Nanobody substitutions against a DUF559 domain-containing protein

Target, a DUF559 domain-containing protein from unclassified Planctomycetota: MIKLLEQYLGSINESIYNKKRPRAEGTELITSVIQTFAKENQFGFEREVFLGLTRKTNDYKGLIDIIIIKPDGTRYAIEIDSSNKKWSLEKLIHAHNIGYVPVWIRWHTKIKIEIPKHINLINLIKGK

Starting nanobody (VHH): EVQLVESGGGLVQAGGSLRLSCVASGITLEDKILAWYRQPPGNERDWVATIVLTVTAYADSVKGRFTVSRDNAKNTLYLQMNSLEPEDTATYYCWDFSRQIWGQGTLVTVSS

Modelled complex:
Amino acid sequence: MIKLLEQYLGSINESIYNKKRPRAEGTELITSVIQTFAKENQFGFEREVFLGLTRKTNDYKGLIDIIIIKPDGTRYAIEIDSSNKKWSLEKLIHAHNIGYVPVWIRWHTKIKIEIPKHINLINLIKGK
Amino acid sequence: EVQLVESGGGLVQAGGSLRLSCVASGITLEDKILAWYRQPPGNERDWVATIVLTVTAYADSVKGRFTVSRDNAKNTLYLQMNSLEPEDTATYYCWDFSRQIWGQGTLVTVSS
């Protein structure tokens, strides 16, 4: 699943490498590629899914950007970030602890924080 | 057999407009990752625009002047090119990710 998804995301490499691009526009393009990937592979696709983690600082519900569900029932929790968001990693760690395969898609800015071993990285950053 | 066929190229004065078409056969363009590329004379192929579902993205050099769109009923990808400049002179190709195929190209020449 993850290697094939990375291949799909490669189709927009030139589209997302421009540092002057509005970050919301890049995130929507990445999301659209993941949705296309799910549809072509007959996977389940859900957006903005609450997995039970609430942020202590503001009681805000932690929403996972995308959930992918394979026919065998395997579930993937995907976070898409243009920056080094520790909160996204906290959500992915929680997802892992309740049986999801955690995936972090990074683009735009360099990775400057430690990534836990069980989190699968898809790195779209030019010049990684 | 899967085929992409571009059309609509030609000679145009700077400041003019053209609409390129890419008609597909053997593949349905709905829900595909599609792009336009161009190859200026004597240069490498450059990315121009991408469409995925309803989301579009453009190279900085064409943003605001070019519009990519898809007509699923006609199985056709379009590139509307406005405010053309001599630097837009190139052979234009449509591309489909899932089959990794290119069209044969259509030549656009923008005169000053």

The site on the target was mostly helical. One stretch supplied Q7, Y8, S11, I12, E14 and S15, another supplied E28, L29, S32, V33, Q35, T36, K39 and E40, and N18, K20 and R21 lay in the loop between them. Residues are numbered sequentially along each chain, not by an antibody scheme. All structures and binding outcomes here were computed, and none was measured in an assay. Each variant was built on the working design, the best one up to that point, and compared with it.

The first variant combined L53→D in CDR2 with F97→N in CDR3. L53 had rested against target S32 and Q35, and F97 against target Q7, Y8 and S11. The predicted affinity trailed far behind that of the working design. No reliable binding pose emerged. Trading hydrophobic side chains for small polar ones probably cost packing, though the two effects could not be separated.

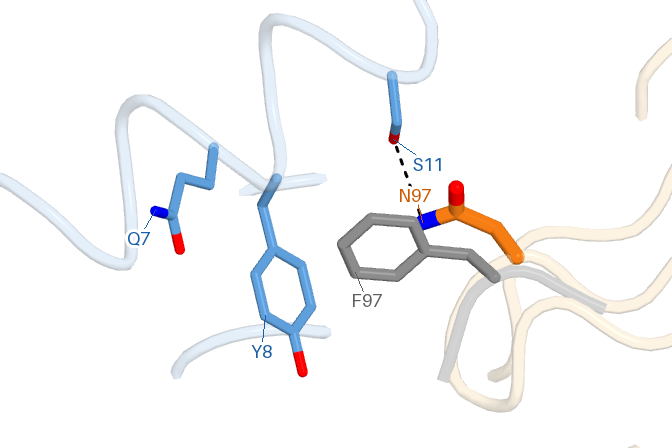
F97→N beside target Q7, Y8 and S11, with the old side chain gray, the new one orange and target residues blue. Throughout, dashed lines are the polar contacts of just the one model drawn; some don't hold up in repeat predictions, and the text doesn't count them.

F97→H alone replaced the phenyl ring lying against target Q7, Y8 and S11. With it in place, the binder was predicted to underperform the working design by a wide margin. The model could not place it with confidence. Histidine is also flat and aromatic, so the patch seemed to need phenylalanine's larger, less polar ring.

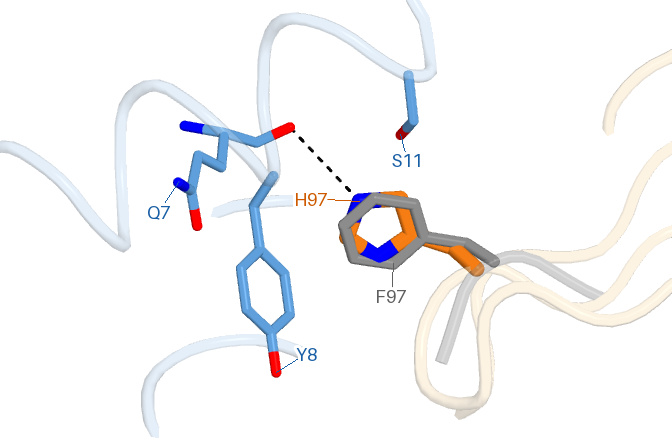
F97→H beside target Q7, Y8 and S11.

F97→L, at the same patch, was paired with T56→H at a CDR2 position that had no consistent target contact. The pair was a predicted loser for binding. L97 still packed against target Y8 and S11 but no longer against Q7, and H56 grazed target R21. Binder W47 and T50 gained hydrogen bonds to target S15, while binder V55 lost touch with target S32. Leucine may have kept enough nonpolar surface to hold the pose without matching the ring's reach, but H56 could also have contributed to the decline.

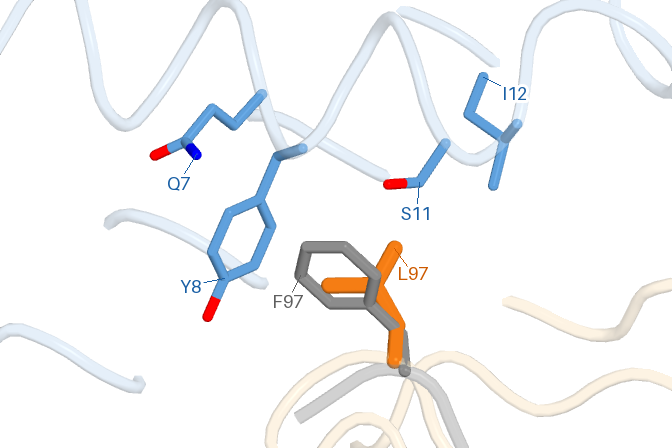
F97→L beside target Q7, Y8, S11 and I12.

F97→Y added a hydroxyl to the ring that met target Q7, Y8 and S11. This substitution greatly weakened predicted binding, and left no dependable pose. The hydroxyl may have lacked room, or been buried without a hydrogen-bond partner.

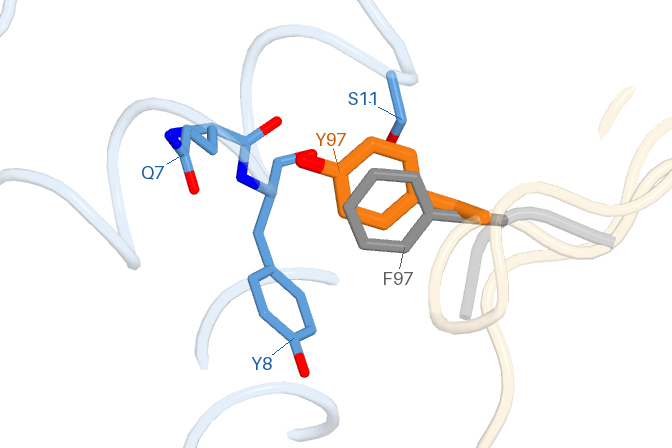
F97→Y beside target Q7, Y8 and S11.

F97→Y was then combined with V52→P in CDR2, where valine had packed against target L29, S32 and V33. In the prediction, the pair stood far below the working design. The binding arrangement was again uncertain. Since F97→Y had done as much alone, this said little about proline.

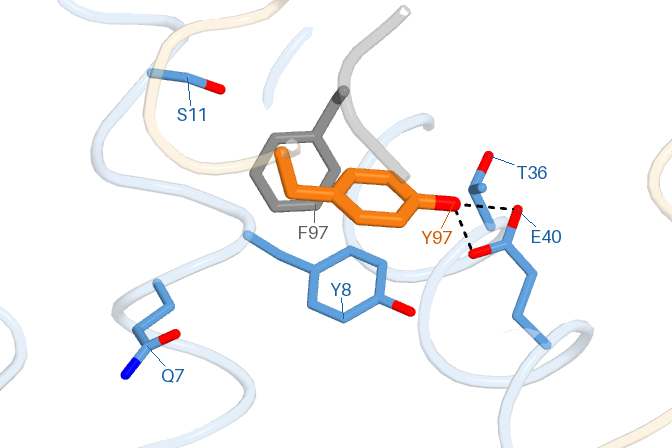
F97→Y beside target Q7, Y8, S11, T36 and E40.

V52→I alone lengthened the side chain nestled against target L29, S32 and V33. Judged against the working design, it conferred diminished predicted binding. I52 kept its contacts with S32 and V33 but lost L29. That a larger residue touched less suggested a snug space, where the extra carbon shifted the fit.

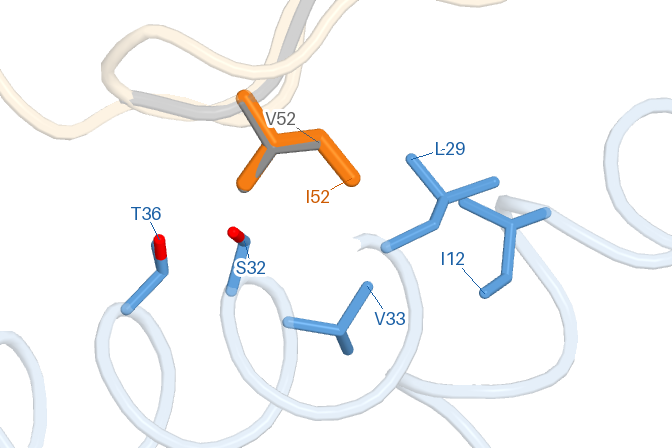
V52→I beside target I12, L29, S32, V33 and T36.

V52→P was next paired with V55→I, also in CDR2. Both valines had touched target L29 and S32, and V52 also met V33. The expected affinity fell far short of the working design's, and no convincing complex formed in the model. Proline may have distorted the loop, or isoleucine may have crowded the helix.

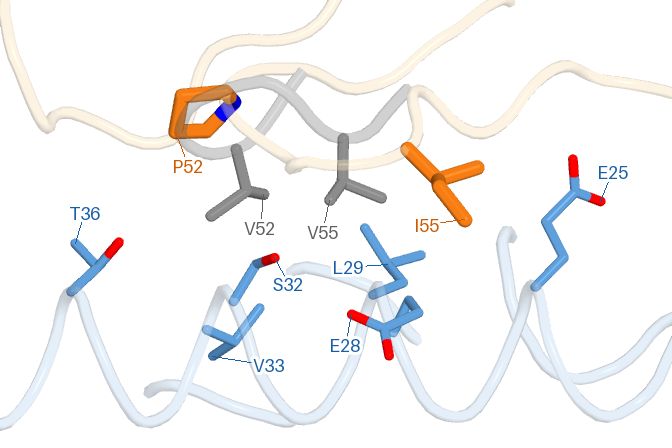
V52→P and V55→I laid onto the earlier design's pose, beside target E25, E28, L29, S32, V33 and T36.

L53→N came with W95→F in CDR3. The leucine had lain against target S32 and Q35, and the tryptophan against target S11. With both in place, the binder was predicted to perform much worse than the working design. It had no trustworthy pose. Reduced nonpolar surface at either position was a plausible cause.

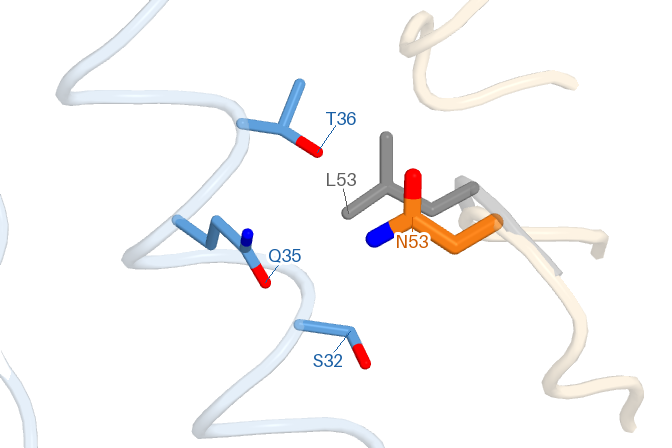
L53→N beside target S32, Q35 and T36.

I33→L in CDR1 and L53→I each swapped a side chain for its isomer. Binder I33 had bridged the helical stretches, touching target Y8, S11, V33 and T36, while L53 met target S32 and Q35. The pair was a heavy loser for predicted binding, with no confident placement on the target. Size and hydrophobicity were preserved, so the position of the branch probably mattered at one or both sites.

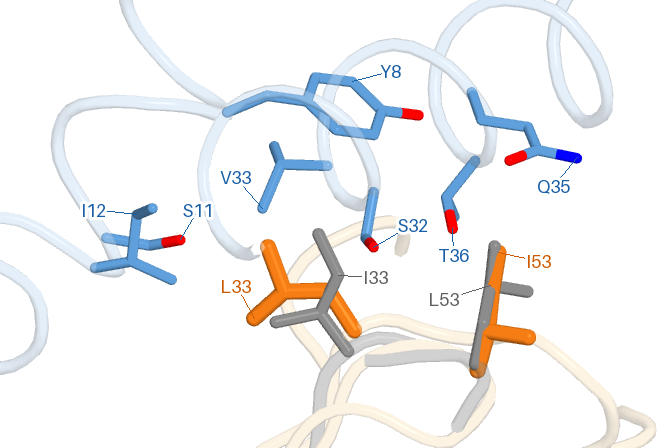
I33→L and L53→I beside target Y8, S11, I12, S32, V33, Q35 and T36.

V55→A trimmed the valine that touched target L29 and S32. It left predicted binding about as it was. A55 sat against target E28 and L29, and binder S98 gained a hydrogen bond to target E40. Valine's bulk appeared dispensable, but the substitution was not adopted at this point.

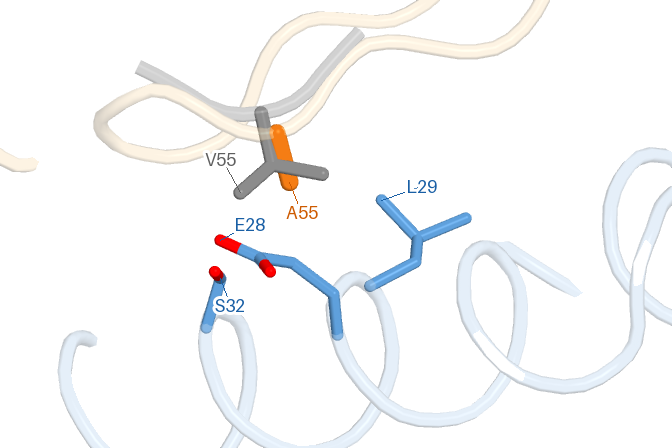
V55→A beside target E28, L29 and S32.

D31→A in CDR1 was combined with S98→G in CDR3. D31 had packed against target K39 and formed a salt bridge with it, while S98 only brushed target E40. This set stood below the working design in predicted binding. A31 still touched K39 but could not pair with its charge, and G98 made no lasting contact. Binder I33 lost target T36, and binder T50 gained a hydrogen bond to target S15. The missing salt bridge, the reduced packing or a more flexible CDR3 could each have contributed.

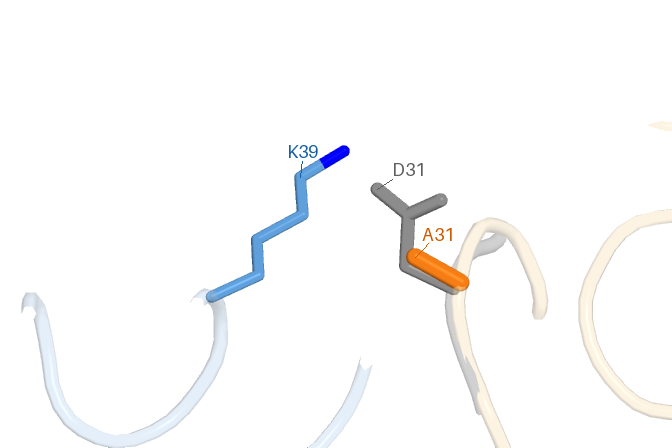
D31→A beside target K39.

D31→N and I33→T altered both the salt-bridge partner of target K39 and the side chain packed against target Y8, S11, V33 and T36. Relative to the working design, they conferred sharply diminished predicted binding. No reliable pose remained. The pose had survived loss of the charge in the D31→A variant, so a smaller, polar residue at the central position 33 was the likelier cause.

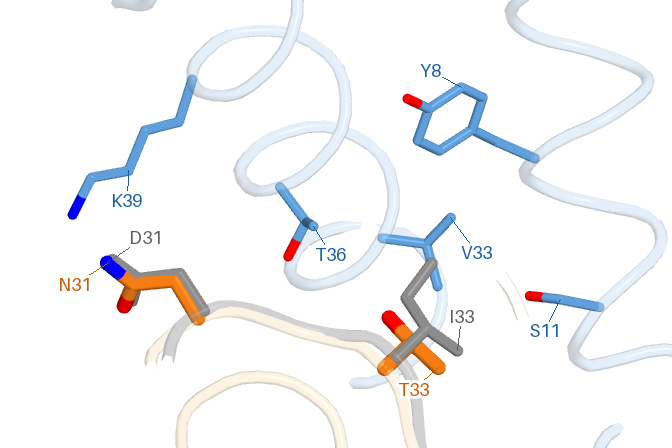
I33→T and D31→N laid onto the earlier design's pose, beside target Y8, S11, V33, T36 and K39.

L53→T was paired with Y58→W, both in CDR2. L53 had packed against target S32 and Q35, and Y58 had skimmed target R21. The computed affinity lagged far behind that of the working design, and the model found no confident way to seat the binder. Threonine may have been too short to cover the helix, or tryptophan too bulky near the loop.

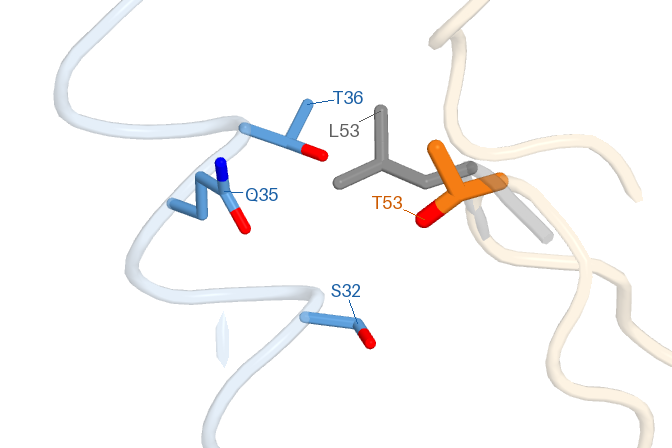
L53→T beside target S32, Q35 and T36.

L53→R and Y58→L changed the same positions, facing target S32 and Q35 and target R21 respectively. With these in place, the binder was predicted to outperform the working design. R53 kept the packing against S32 and Q35 and added a hydrogen bond to Q35, while L58 lightly touched target N18 and R21. The backbone of binder D31 gained a hydrogen bond to target T36, and binder S98 gained one to target E40. Arginine's long aliphatic stem probably stood in for leucine while its polar tip engaged the glutamine, although neither substitution was tested alone. Both were carried into the new working design.

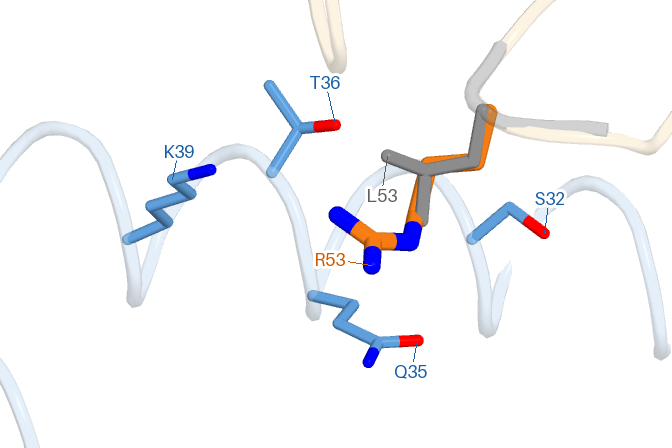
L53→R beside target S32, Q35, T36 and K39.

V55→A was tried on this background, where the valine touched target E28, L29 and S32. It was a winner for predicted binding and joined the working design. A55 kept E28 and L29 but gave up S32, and binder W95 no longer packed against target S11. These losses did not explain the gain. The smaller side chain may have let the altered CDR2 settle better, which would fit its neutral effect earlier.

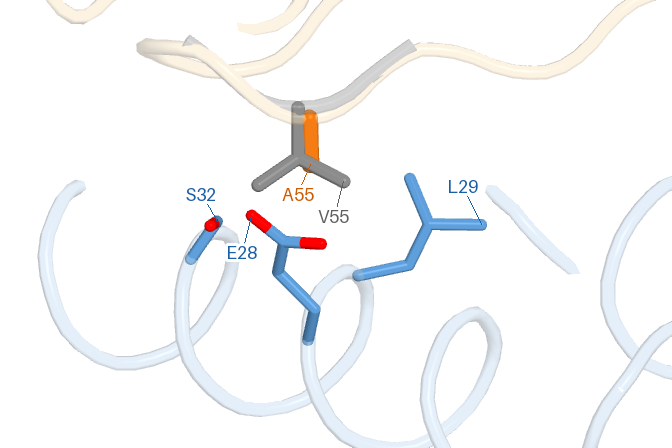
V55→A beside target E28, L29 and S32.

D31→E was combined with the reversion R53→L. D31 had a backbone hydrogen bond to target T36 as well as its packing and salt bridge with K39, and R53 packed against target S32 and Q35 and hydrogen-bonded to the latter. The pair strongly weakened predicted binding. E31 kept its interactions with K39 and L53 kept the packing, but the hydrogen bonds to T36 and Q35 both disappeared. Binder T50 gained one to target S15. The lost bonds probably mattered, and keeping the salt bridge was not enough.

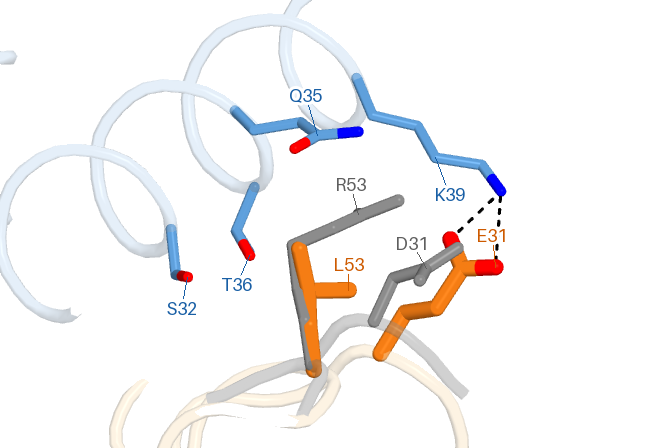
R53→L and D31→E beside target S32, Q35, T36 and K39.

D31→Y came with T54→Y in CDR2. D31 had engaged target T36 and K39, and T54 had only grazed target E28. In the prediction, this set roughly matched the working design, and it was not kept. Y31 retained the backbone hydrogen bond to T36 and packed against K39 without a salt bridge, while Y54 had no stable contact. Binder K32 formed a new salt bridge with target E40, which may have offset the lost one.

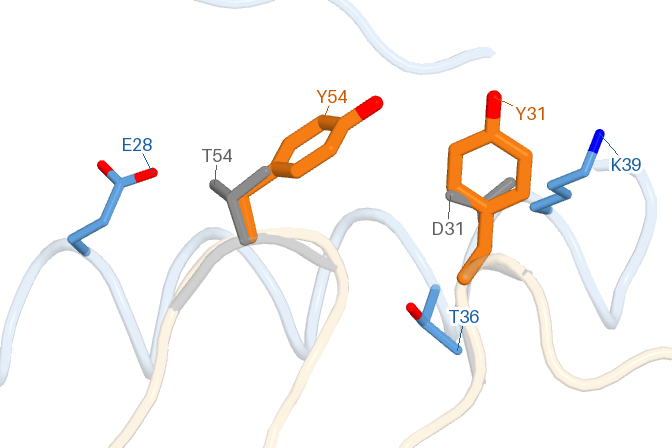
D31→Y and T54→Y beside target E28, T36 and K39.

The best design overall carried L53→R, V55→A and Y58→L. It was predicted to bind far better than the starting nanobody, with moderate confidence in the modelled interface.

Final sequence: EVQLVESGGGLVQAGGSLRLSCVASGITLEDKILAWYRQPPGNERDWVATIVRTATALADSVKGRFTVSRDNAKNTLYLQMNSLEPEDTATYYCWDFSRQIWGQGTLVTVSS

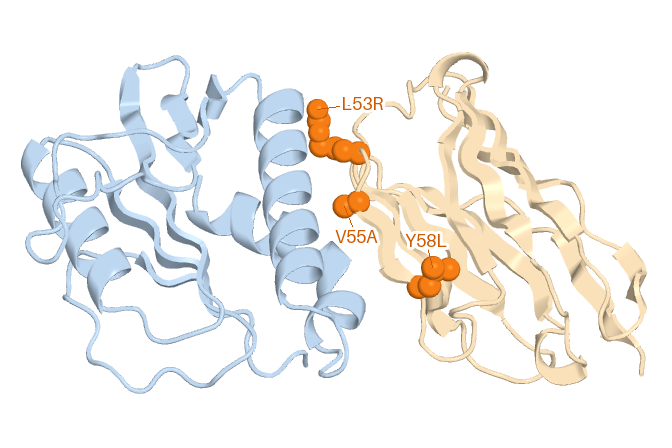
The whole final complex, with the target pale blue, the binder pale orange and side chains that differ from the start as orange spheres.

Taken together, the predictions favored a closely fitted nonpolar center: binder F97 against target Q7, Y8 and S11, binder I33 against target Y8, V33 and T36, and binder V52 against target S32 and V33. Histidine or tyrosine at 97 and isoleucine at 52 were each unfavorable alone. Variants with other changes at these positions also fared worse, though always alongside a second substitution. In the framework, binder W47 packed against target E14 and S15 and binder D60 hydrogen-bonded to target N18, but neither was varied.

Around that center, the predictions favored a long side chain with a hydrogen-bonding tip at binder position 53, facing target Q35, together with leucine at 58 and a small alanine at 55, facing target E28 and L29. Every variant with aspartate, asparagine, threonine or isoleucine at 53 did poorly, each with another substitution present. Hydrogen bonds from binder S98 to target E40 and from the backbone of binder position 31 to target T36 accompanied the better designs. Aspartate at 31 suited target K39, but its charge appeared replaceable when that backbone bond remained and another salt bridge formed nearby.